# Shaping a minibinder against a DUF3231 family protein

The target is a DUF3231 family protein from Bacillaceae, and the sequence here may be just one domain of it. Its binding site is a largely hydrophobic surface formed by helices and a long loop, with some polar and charged residues alongside.

Target sequence: MKKQWFMLDVFGEKRPLTAAEVDNLFTNLQRNALGVAALTGFSQVTQHKDVKQFFLKGLEIGNKHIKLFRSKLEESKLPAPMGWDSEITNSTAYTFSDKLMMFFTSGLIGLSIGYYGTAVSQSPRGDITAMYNRLSLEVQLYSEDGANIMIKNGWLEQPPMASDRDELIRNK

Starting minibinder, 72 residues: DLIKALEEFKESIDSGSISPEEQMEELIDYFNYILKYMNRENLTEEEKEEVEEAIKLLEKIAEEIMRKFLKI

The two are predicted to dock like this:
């Protein structure tokens, strides 16, 4: 490494991951594996077409994020977590309602947005920062889709919006 | 005891003693616990009824948390 490596690192050379960057990658991979396991079960038991498609999209997003986090750990020759063995059976006697499954999925999404925001602040290596920002946008858009489904089905009231200014202007 | 635990959790939410993020994390923990409990073989009729009651209460709690969580 040249004696001026600090300037080269500022312009995008990939230094080794810090301990904090590794921890966030590892933890966020595990959290996505949990989400994928839950959504896999939910997609098998839901009877609502729009809800099922929402869960299937979530699986696509979750698996993509897992692959990206795993890739960053493997580039540094670090172990990546395997996932977890939570299992949702097709027991009709105790199947969660679509409403409840949507609430938990929305909760998992909301937690992921927060965790990715923390990871951005703790991951100054430029490629990691850019990755989290891109992935966070993807999760936020997915969150909006989930909210719309819940509102359409009467499971969630629309939040009061501070931006009623267009309506206020018109009513003048 | 599951119902009692959920009722105490609801009281902690209503009192504001834990943050919205902590409320959501605890909600996910209860969800996973109930899921694991539901996957047990040979549940008695009483156990099935307890699970049904727990799920209804959890849904009410989840709805309250989601309103608060989305306002962060």
């Amino acid at each position: 490494m040249k004696k001026q490596w600090f300037m080269l690192d500022v312009f995008g050379e990939k230094r080794p991951l810090t301990a904090a960057e590794v921890d966030n990658l590892f933890t966020n991979l595990q959290r996505n594996a949990l989400g994928v396991a839950a959504l896999t079960g939910f997609s098998q038991v839901t009877q609502h077409k729009d809800v099922k498609q929402f869960f299937l999209k979530g699986l696509e997003i979750g698996n993509k994020h897992i692959k990206l986090f795993r890739s960053k750990l493997e580039e540094s020759k670090l172990p990546a977590p395997m996932g977890w063995d939570s299992e949702i059976t097709n027991s009709t006697a105790y199947t969660f309602s679509d409403k409840l499954m949507m609430f938990f999925t929305s909760g998992l999404i909301g937690l992921s947005i927060g965790y990715y925001g923390t990871a951005v602040s703790q991951s100054p290596r430029g490629d990691i920062t850019a990755m989290y920002n891109r992935l966070s946008l993807e999760v936020q858009l997915y969150s909006e889709d989930g909210a719309n489904i819940m509102i359409k089905n009467g499971w969630l009231e629309q939040p009061p919006m501070a931006s009623d200014r267009d309506e206020l202007i018109r009513n003048k | 005891d599951l119902i009692k635990a959920l009722e105490e959790f609801k009281e902690s939410i209503d009192s504001g003693s834990i943050s919205p993020e902590e409320q959501m994390e605890e909600l996910i923990d209860y969800f996973n616990y109930i899921l694991k409990y539901m996957n047990r073989e040979n549940l008695t009729e009483e156990e099935k009824e307890e699970v049904e009651e727990a799920i209804k209460l959890l849904e009410k709690i989840a709805e309250e948390i989601m309103r608060k969580f989305l306002k962060i």

The binder uses its second and third helices to meet target residues including Y94 and F96 in the loop, and L100, F103 and F104 on the following helix. Every complex here is a computed model, and every binding outcome is a prediction rather than a measurement. Each variant is made from the running best and compared with it.

## 1. L70→M

What happens when binder L70, which rests against target L156 from the end of helix 3, becomes methionine? The replacement is predicted to be neutral, and the starting design stays.

Methionine reaches target M150 as well as L156, but the pose shifts and binder I34, L35 and M38 lose touch with target F96. The gain and losses may cancel out.

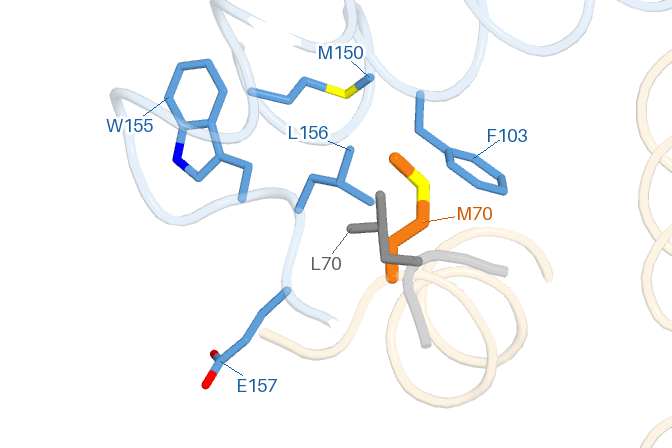
L70→M near target M150 and L156, with the old binder overlaid on the new pose, the old side chain gray, the new one orange and target residues blue. Here and below, any dashes link polar atoms that lie close in one sampled model; some don't hold up in repeat predictions, and the text doesn't count them.

## 2. K48→G

Binder K48, in helix 3, lies against target Y94 and hydrogen-bonds to it through its own backbone. How does glycine fare here? It is computed to be unfavorable, so lysine remains.

The model gives no reliable placement for this variant. Glycine removes the side chain and tends to loosen helices, either of which could contribute.

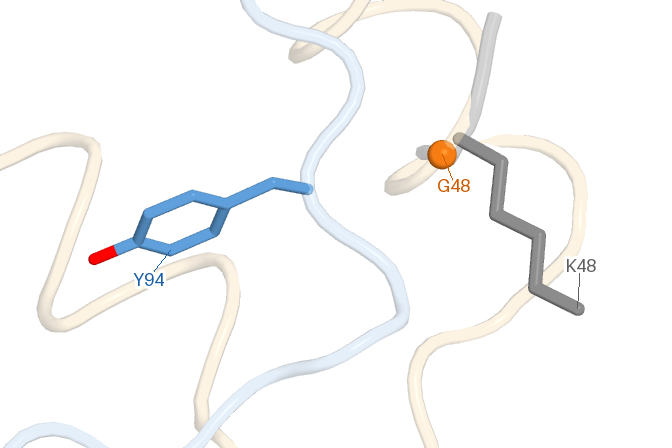
K48→G beside target Y94.

## 3. M24→N + F31→K

On binder helix 2, M24 touches target G107 and L111, while F31 sits among target F42, F96 and F104. What if both become polar? The pair is predicted to be deleterious and is dropped.

The bound arrangement is too uncertain to interpret. Burying a charged lysine among aromatic rings is probably costly, though its effect cannot be separated from that of the asparagine.

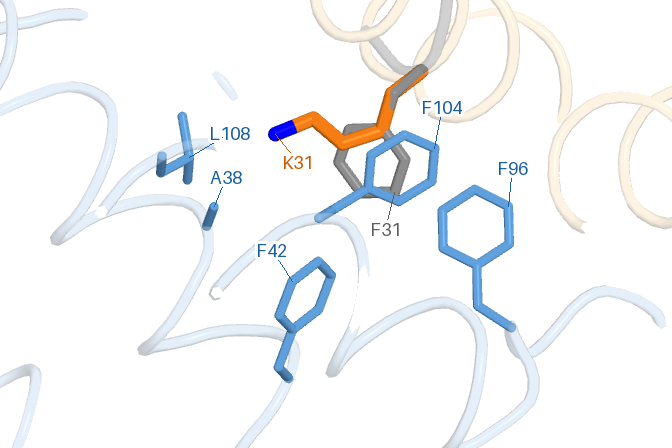
F31→K among target F42, F96 and F104, with the variant overlaid on the earlier pose.

## 4. N32→Y

Binder N32, in helix 2, only grazes target L34. What does tyrosine do in its place? The replacement is computed to be strongly favorable, and this variant becomes the running best.

The ring settles against target L34, I88 and F104, and the tyrosine hydrogen-bonds to the backbone of target L34 and G35. It likely fills an underused hydrophobic space while finding a polar partner for its hydroxyl. Elsewhere, binder I72 meets target L156, and binder L43 and K48 let go of target Y94, suggesting those Y94 contacts are dispensable.

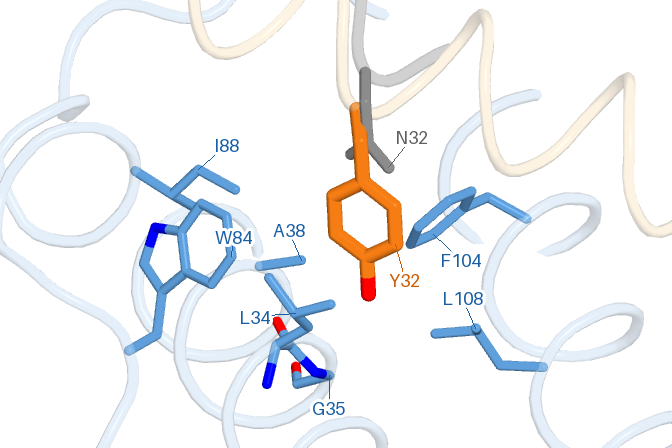
N32→Y with target L34, G35, I88 and F104.

## 5. L35→M

One turn along helix 2, binder L35 contacts target F96. How does methionine compare? It is predicted to be beneficial and joins Y32 in the running best.

Methionine keeps target F96 and adds A38, F42, Y94 and F104. Its flexible, unbranched chain probably threads between these residues more easily than leucine does. Binder N39 also gains a hydrogen bond to target Y94.

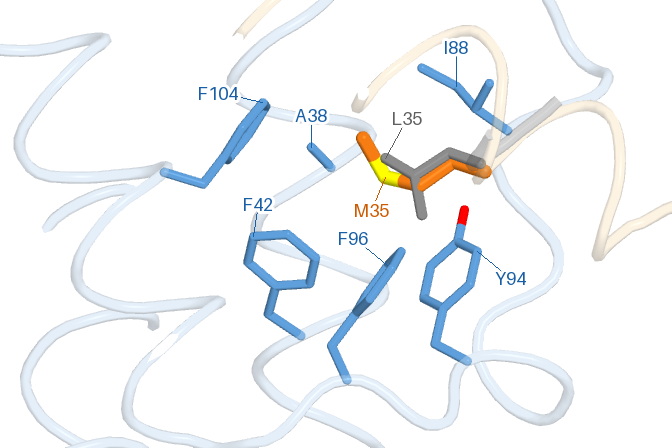
L35→M among target A38, F42, Y94, F96 and F104.

## 6. M66→Q

Binder M66 leans on target F103 from helix 3. Does a polar side chain of similar length make a difference? Glutamine is predicted to be neutral, and methionine stays.

The new residue touches target F103 and L156, while binder E63 loses its packing against target K99. Similar reach may be enough at this position.

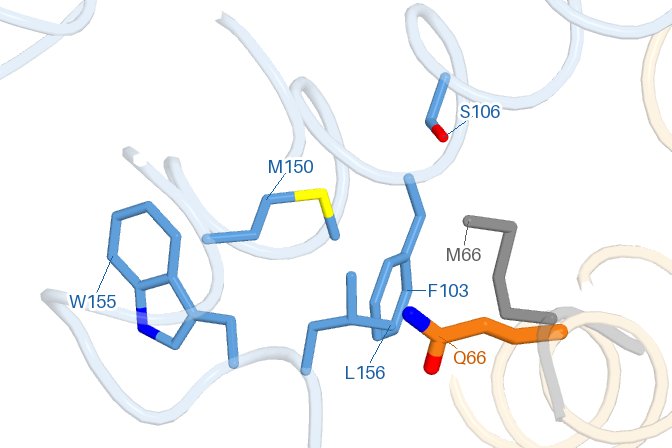
M66→Q near target F103 and L156.

## 7. I55→Y

What comes of putting tyrosine at binder I55, a helix 3 residue that touches target F96? This variant is computed to be unfavorable and is set aside.

Tyrosine contacts target A93, T95 and F96, but the pose shifts. Despite some gains elsewhere, binder Y32 loses target I88 and F104, and binder F31 loses target L100. The larger ring may lever helix 2 out of its fit.

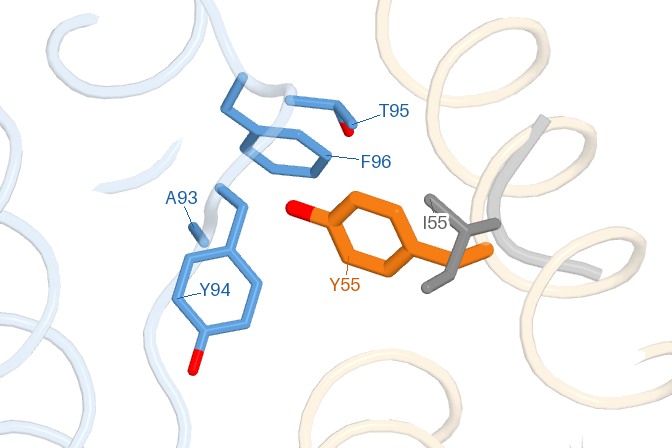
I55→Y beside target A93, T95 and F96, with the old binder overlaid on the new pose.

## 8. F31→Y

Binder F31 now nestles against target F96, L100 and F104. What is the effect of adding a hydroxyl to its ring? The change is predicted to be deleterious, so phenylalanine is retained.

Tyrosine keeps those neighbors and hydrogen-bonds to the backbone of target L100, while binder N39 loses its hold on target Y94. The new bond may not repay the cost of fitting a polar group into this greasy patch.

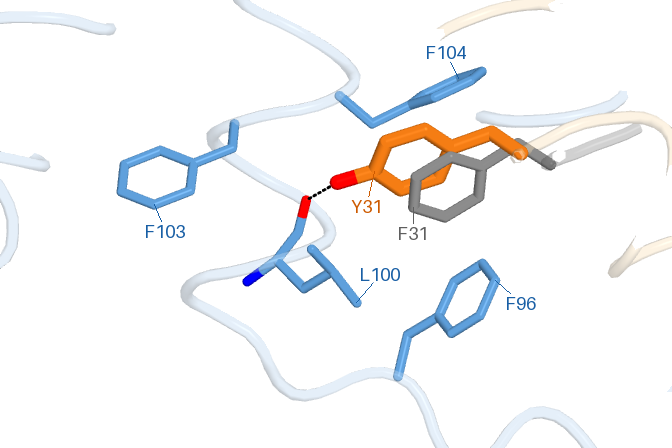
F31→Y with target F96, L100 and F104.

## 9. Y32→L

Binder Y32 touches target L34, I88 and F104 and hydrogen-bonds to the backbone of target G35. How does leucine do here? It is computed to be unfavorable, and tyrosine stays.

Leucine still meets target L34 and F104, but lacks the I88 contact and the hydrogen bond. Binder M35 also trades target F104 for I88. Hydrophobicity alone seems a poor substitute for tyrosine's reach and polar tip.

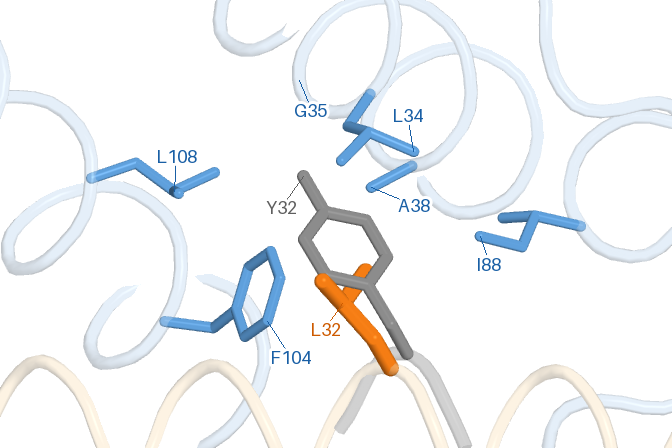
Y32→L near target L34, G35, I88 and F104.

## 10. N39→Q

Binder N39, in helix 2, lies against target E87 and Y94, hydrogen-bonding to Y94 and the E87 backbone. What if it grows by one methylene? Glutamine is predicted to be deleterious and is not kept.

It preserves the backbone bond and touches target I88, but leaves Y94. Binder K36 loses target I88, and binder E59 loses its hydrogen bond to target S97. The longer chain may sit awkwardly against the loop.

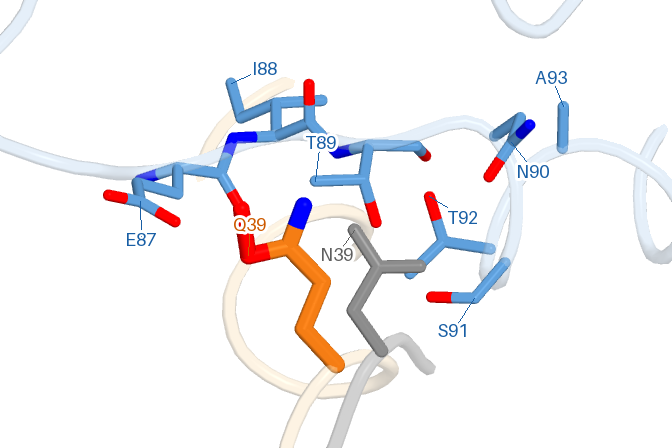
N39→Q beside target E87, I88 and T89.

## 11. E63→D

From helix 3, binder E63 forms a salt bridge with target K99 and rests against K99 and F103. Does the length of this acid matter? Shortening it is predicted to be neutral, leaving the running best unchanged.

Aspartate keeps the salt bridge and gives up the packing, which suggests that the packing contributes little.

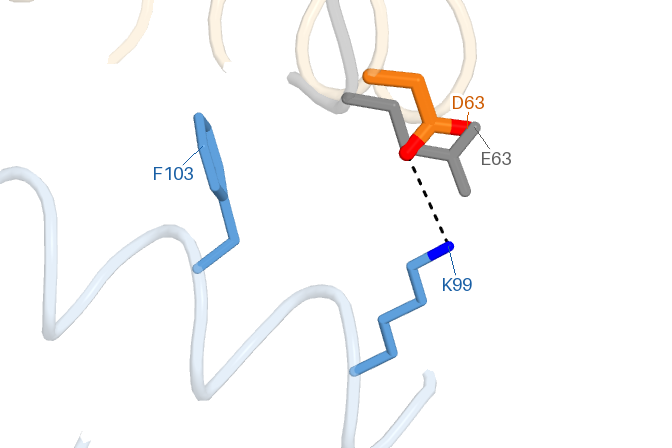
E63→D with target K99 and F103.

## 12. N39→A + E63→D

What if that same shortening beside target K99 comes with alanine at binder N39, the partner of target E87 and Y94? Together they are predicted to be neutral, and neither is carried forward.

The salt bridge persists, while alanine only brushes target E87, S91 and Y94. Since aspartate alone makes little difference, the asparagine's hydrogen bonds appear expendable, although small packing changes along helix 2 may compensate for them.

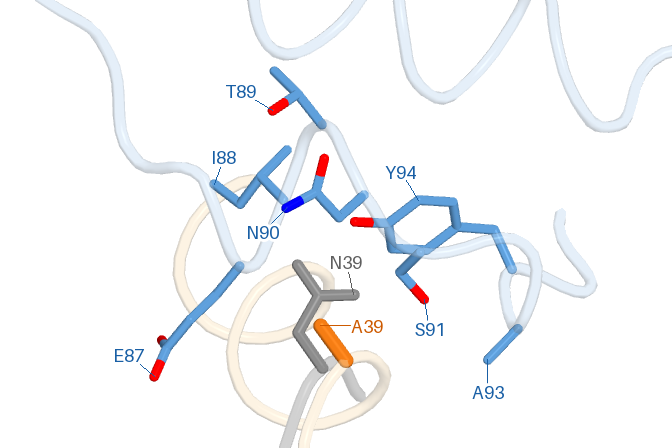
N39→A near target E87, S91 and Y94.

## 13. N39→F

How does an aromatic ring compare with binder N39 and its polar contacts to target E87 and Y94? Phenylalanine is computed to be unfavorable, so asparagine remains.

The ring lies against target Y94 and loses E87. Alanine also lacks the hydrogen bonds yet is tolerated, whereas glutamine keeps one and is not, so bulk is the likelier problem.

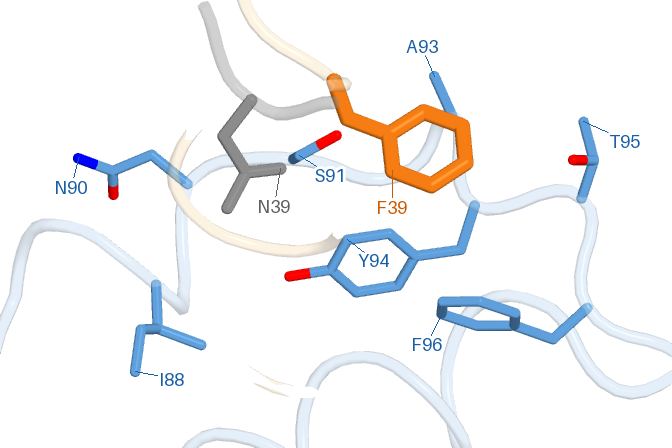
N39→F beside target I88, A93 and Y94.

## 14. F31→L

Binder F31 contacts target F96, L100 and F104. What happens with a smaller side chain that is still hydrophobic? Leucine is predicted to be strongly deleterious and is discarded.

It touches target F42, F96 and F104, but not L100. Binder Y32 and M35 both lose target F104, while binder L27 and L58 pick it up. The phenyl ring probably organizes the surrounding cluster in a way leucine cannot.

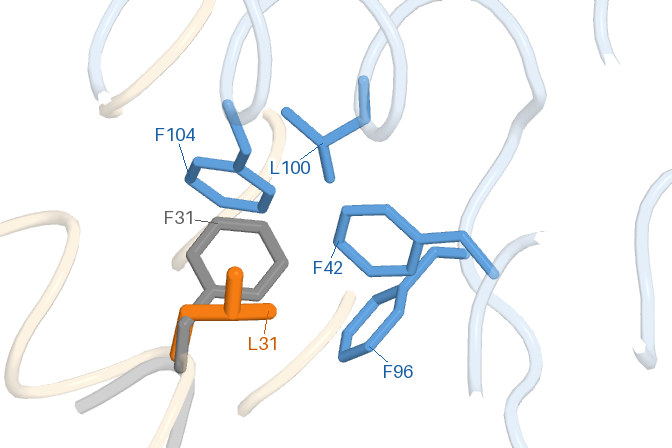
F31→L among target F42, F96, L100 and F104.

## 15. L27→F + A62→M

Binder L27, in helix 2, has no consistent target contact, and binder A62, in helix 3, touches target F103. What follows when both are enlarged? The combination is computed to be favorable and becomes the running best.

Phenylalanine meets target F103 and F104, and methionine spans target K99, L100 and F103. Binder M24 and I65 also close in on target F103, although binder E59 loses its hydrogen bond to target S97. Fuller burial of the F103 ring is a plausible reason, but neither replacement can be credited alone.

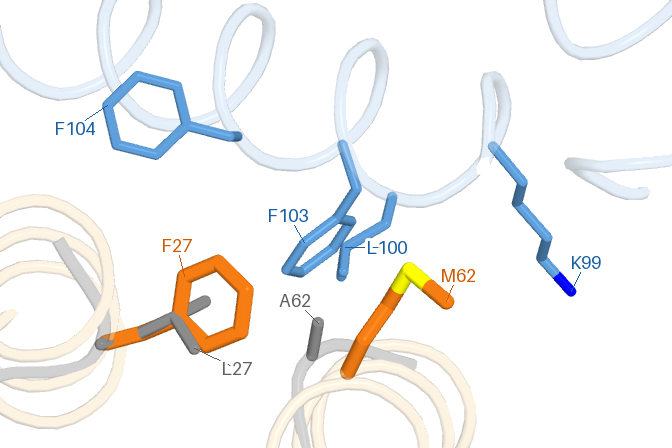
L27→F + A62→M around target K99, L100, F103 and F104.

## 16. F27→Q + M35→F

Binder F27 rests on target F103 and F104, while binder M35 reaches target A38, F42, I88, Y94, F96 and F104. How do glutamine and phenylalanine serve in their respective places? This variant is computed to be strongly unfavorable, and the running best stands.

Glutamine merely skims target G107, and the new phenylalanine retains only target I88 and F96. The pose shifts, and binder N39 loses its bond to the target E87 backbone. Lost aromatic packing and a rigid ring in methionine's niche could both contribute.

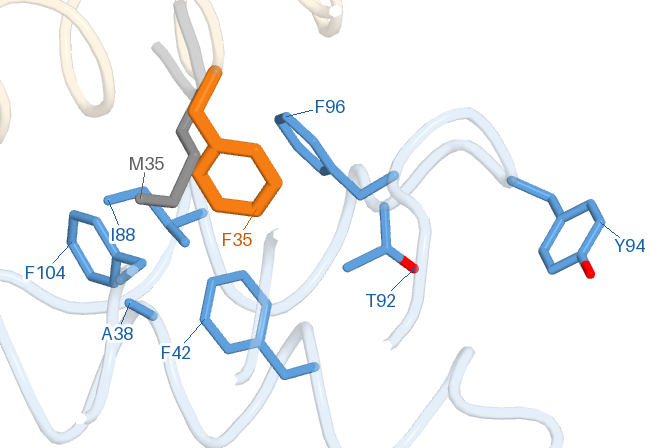
M35→F with target A38, F42, I88, F96 and F104.

## 17. F31→Y + Y32→L

Binder F31 contacts target F42, F96, L100 and F104. Its neighbor Y32 touches target L34, I88, F104 and L108 and bonds to the G35 backbone. What happens when they change together? The pair is predicted to be strongly deleterious and is not adopted.

The binder takes a different pose, with the tyrosine against target G41, F42 and F96, and the leucine against target A37 and W84. Each replacement is unfavorable alone in an earlier design, and together they likely disrupt the anchoring of helix 2.

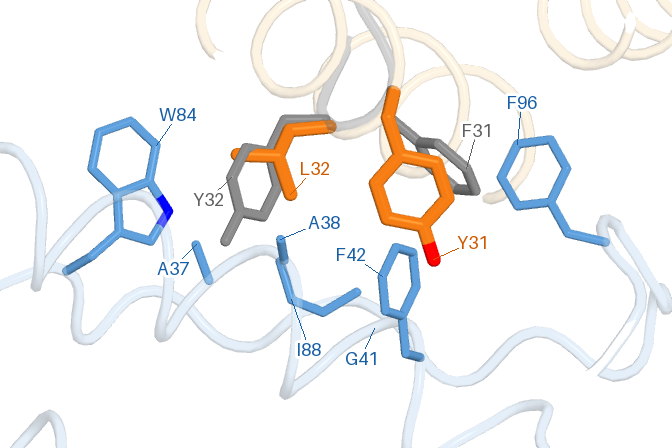
F31→Y + Y32→L near target A37, G41, F42, W84 and F96, with the old binder overlaid on the new pose.

## What this target wants from a binder

The overall best is variant 15, which carries L27→F + N32→Y + L35→M + A62→M. Its predicted binding is far more favorable than that of the starting design, and its interface is modeled with confidence.

Final sequence: DLIKALEEFKESIDSGSISPEEQMEEFIDYFYYIMKYMNRENLTEEEKEEVEEAIKLLEKIMEEIMRKFLKI

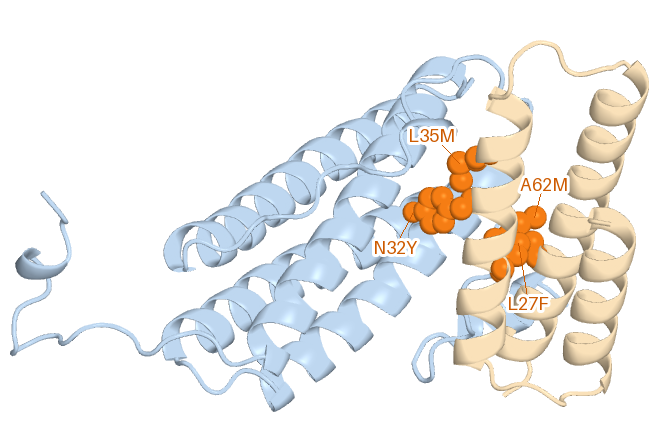
The final complex, with the target pale blue, the binder pale orange and the side chains that differ from the start shown as orange spheres.

The predictions favor an interface centered on binder helix 2. Position 31 suits phenylalanine, set among target F42, F96, L100 and F104. Position 32 suits tyrosine, which combines hydrophobic packing with a hydrogen bond to the target G35 backbone, and position 35 suits a flexible methionine. Phenylalanine at 27 and methionine at 62 are favored as a pair around target F103.

Farther along binder helix 3 there is more freedom: either acid at 63 pairs with target K99, and glutamine at 66 or methionine at 70 changes little.

The predictions argue against replacing binder F31, even with tyrosine or leucine, and against leucine at 32, glycine at 48 or tyrosine at 55. Position 39 is best kept small. New contacts appear most useful when they leave the central aromatic packing in place.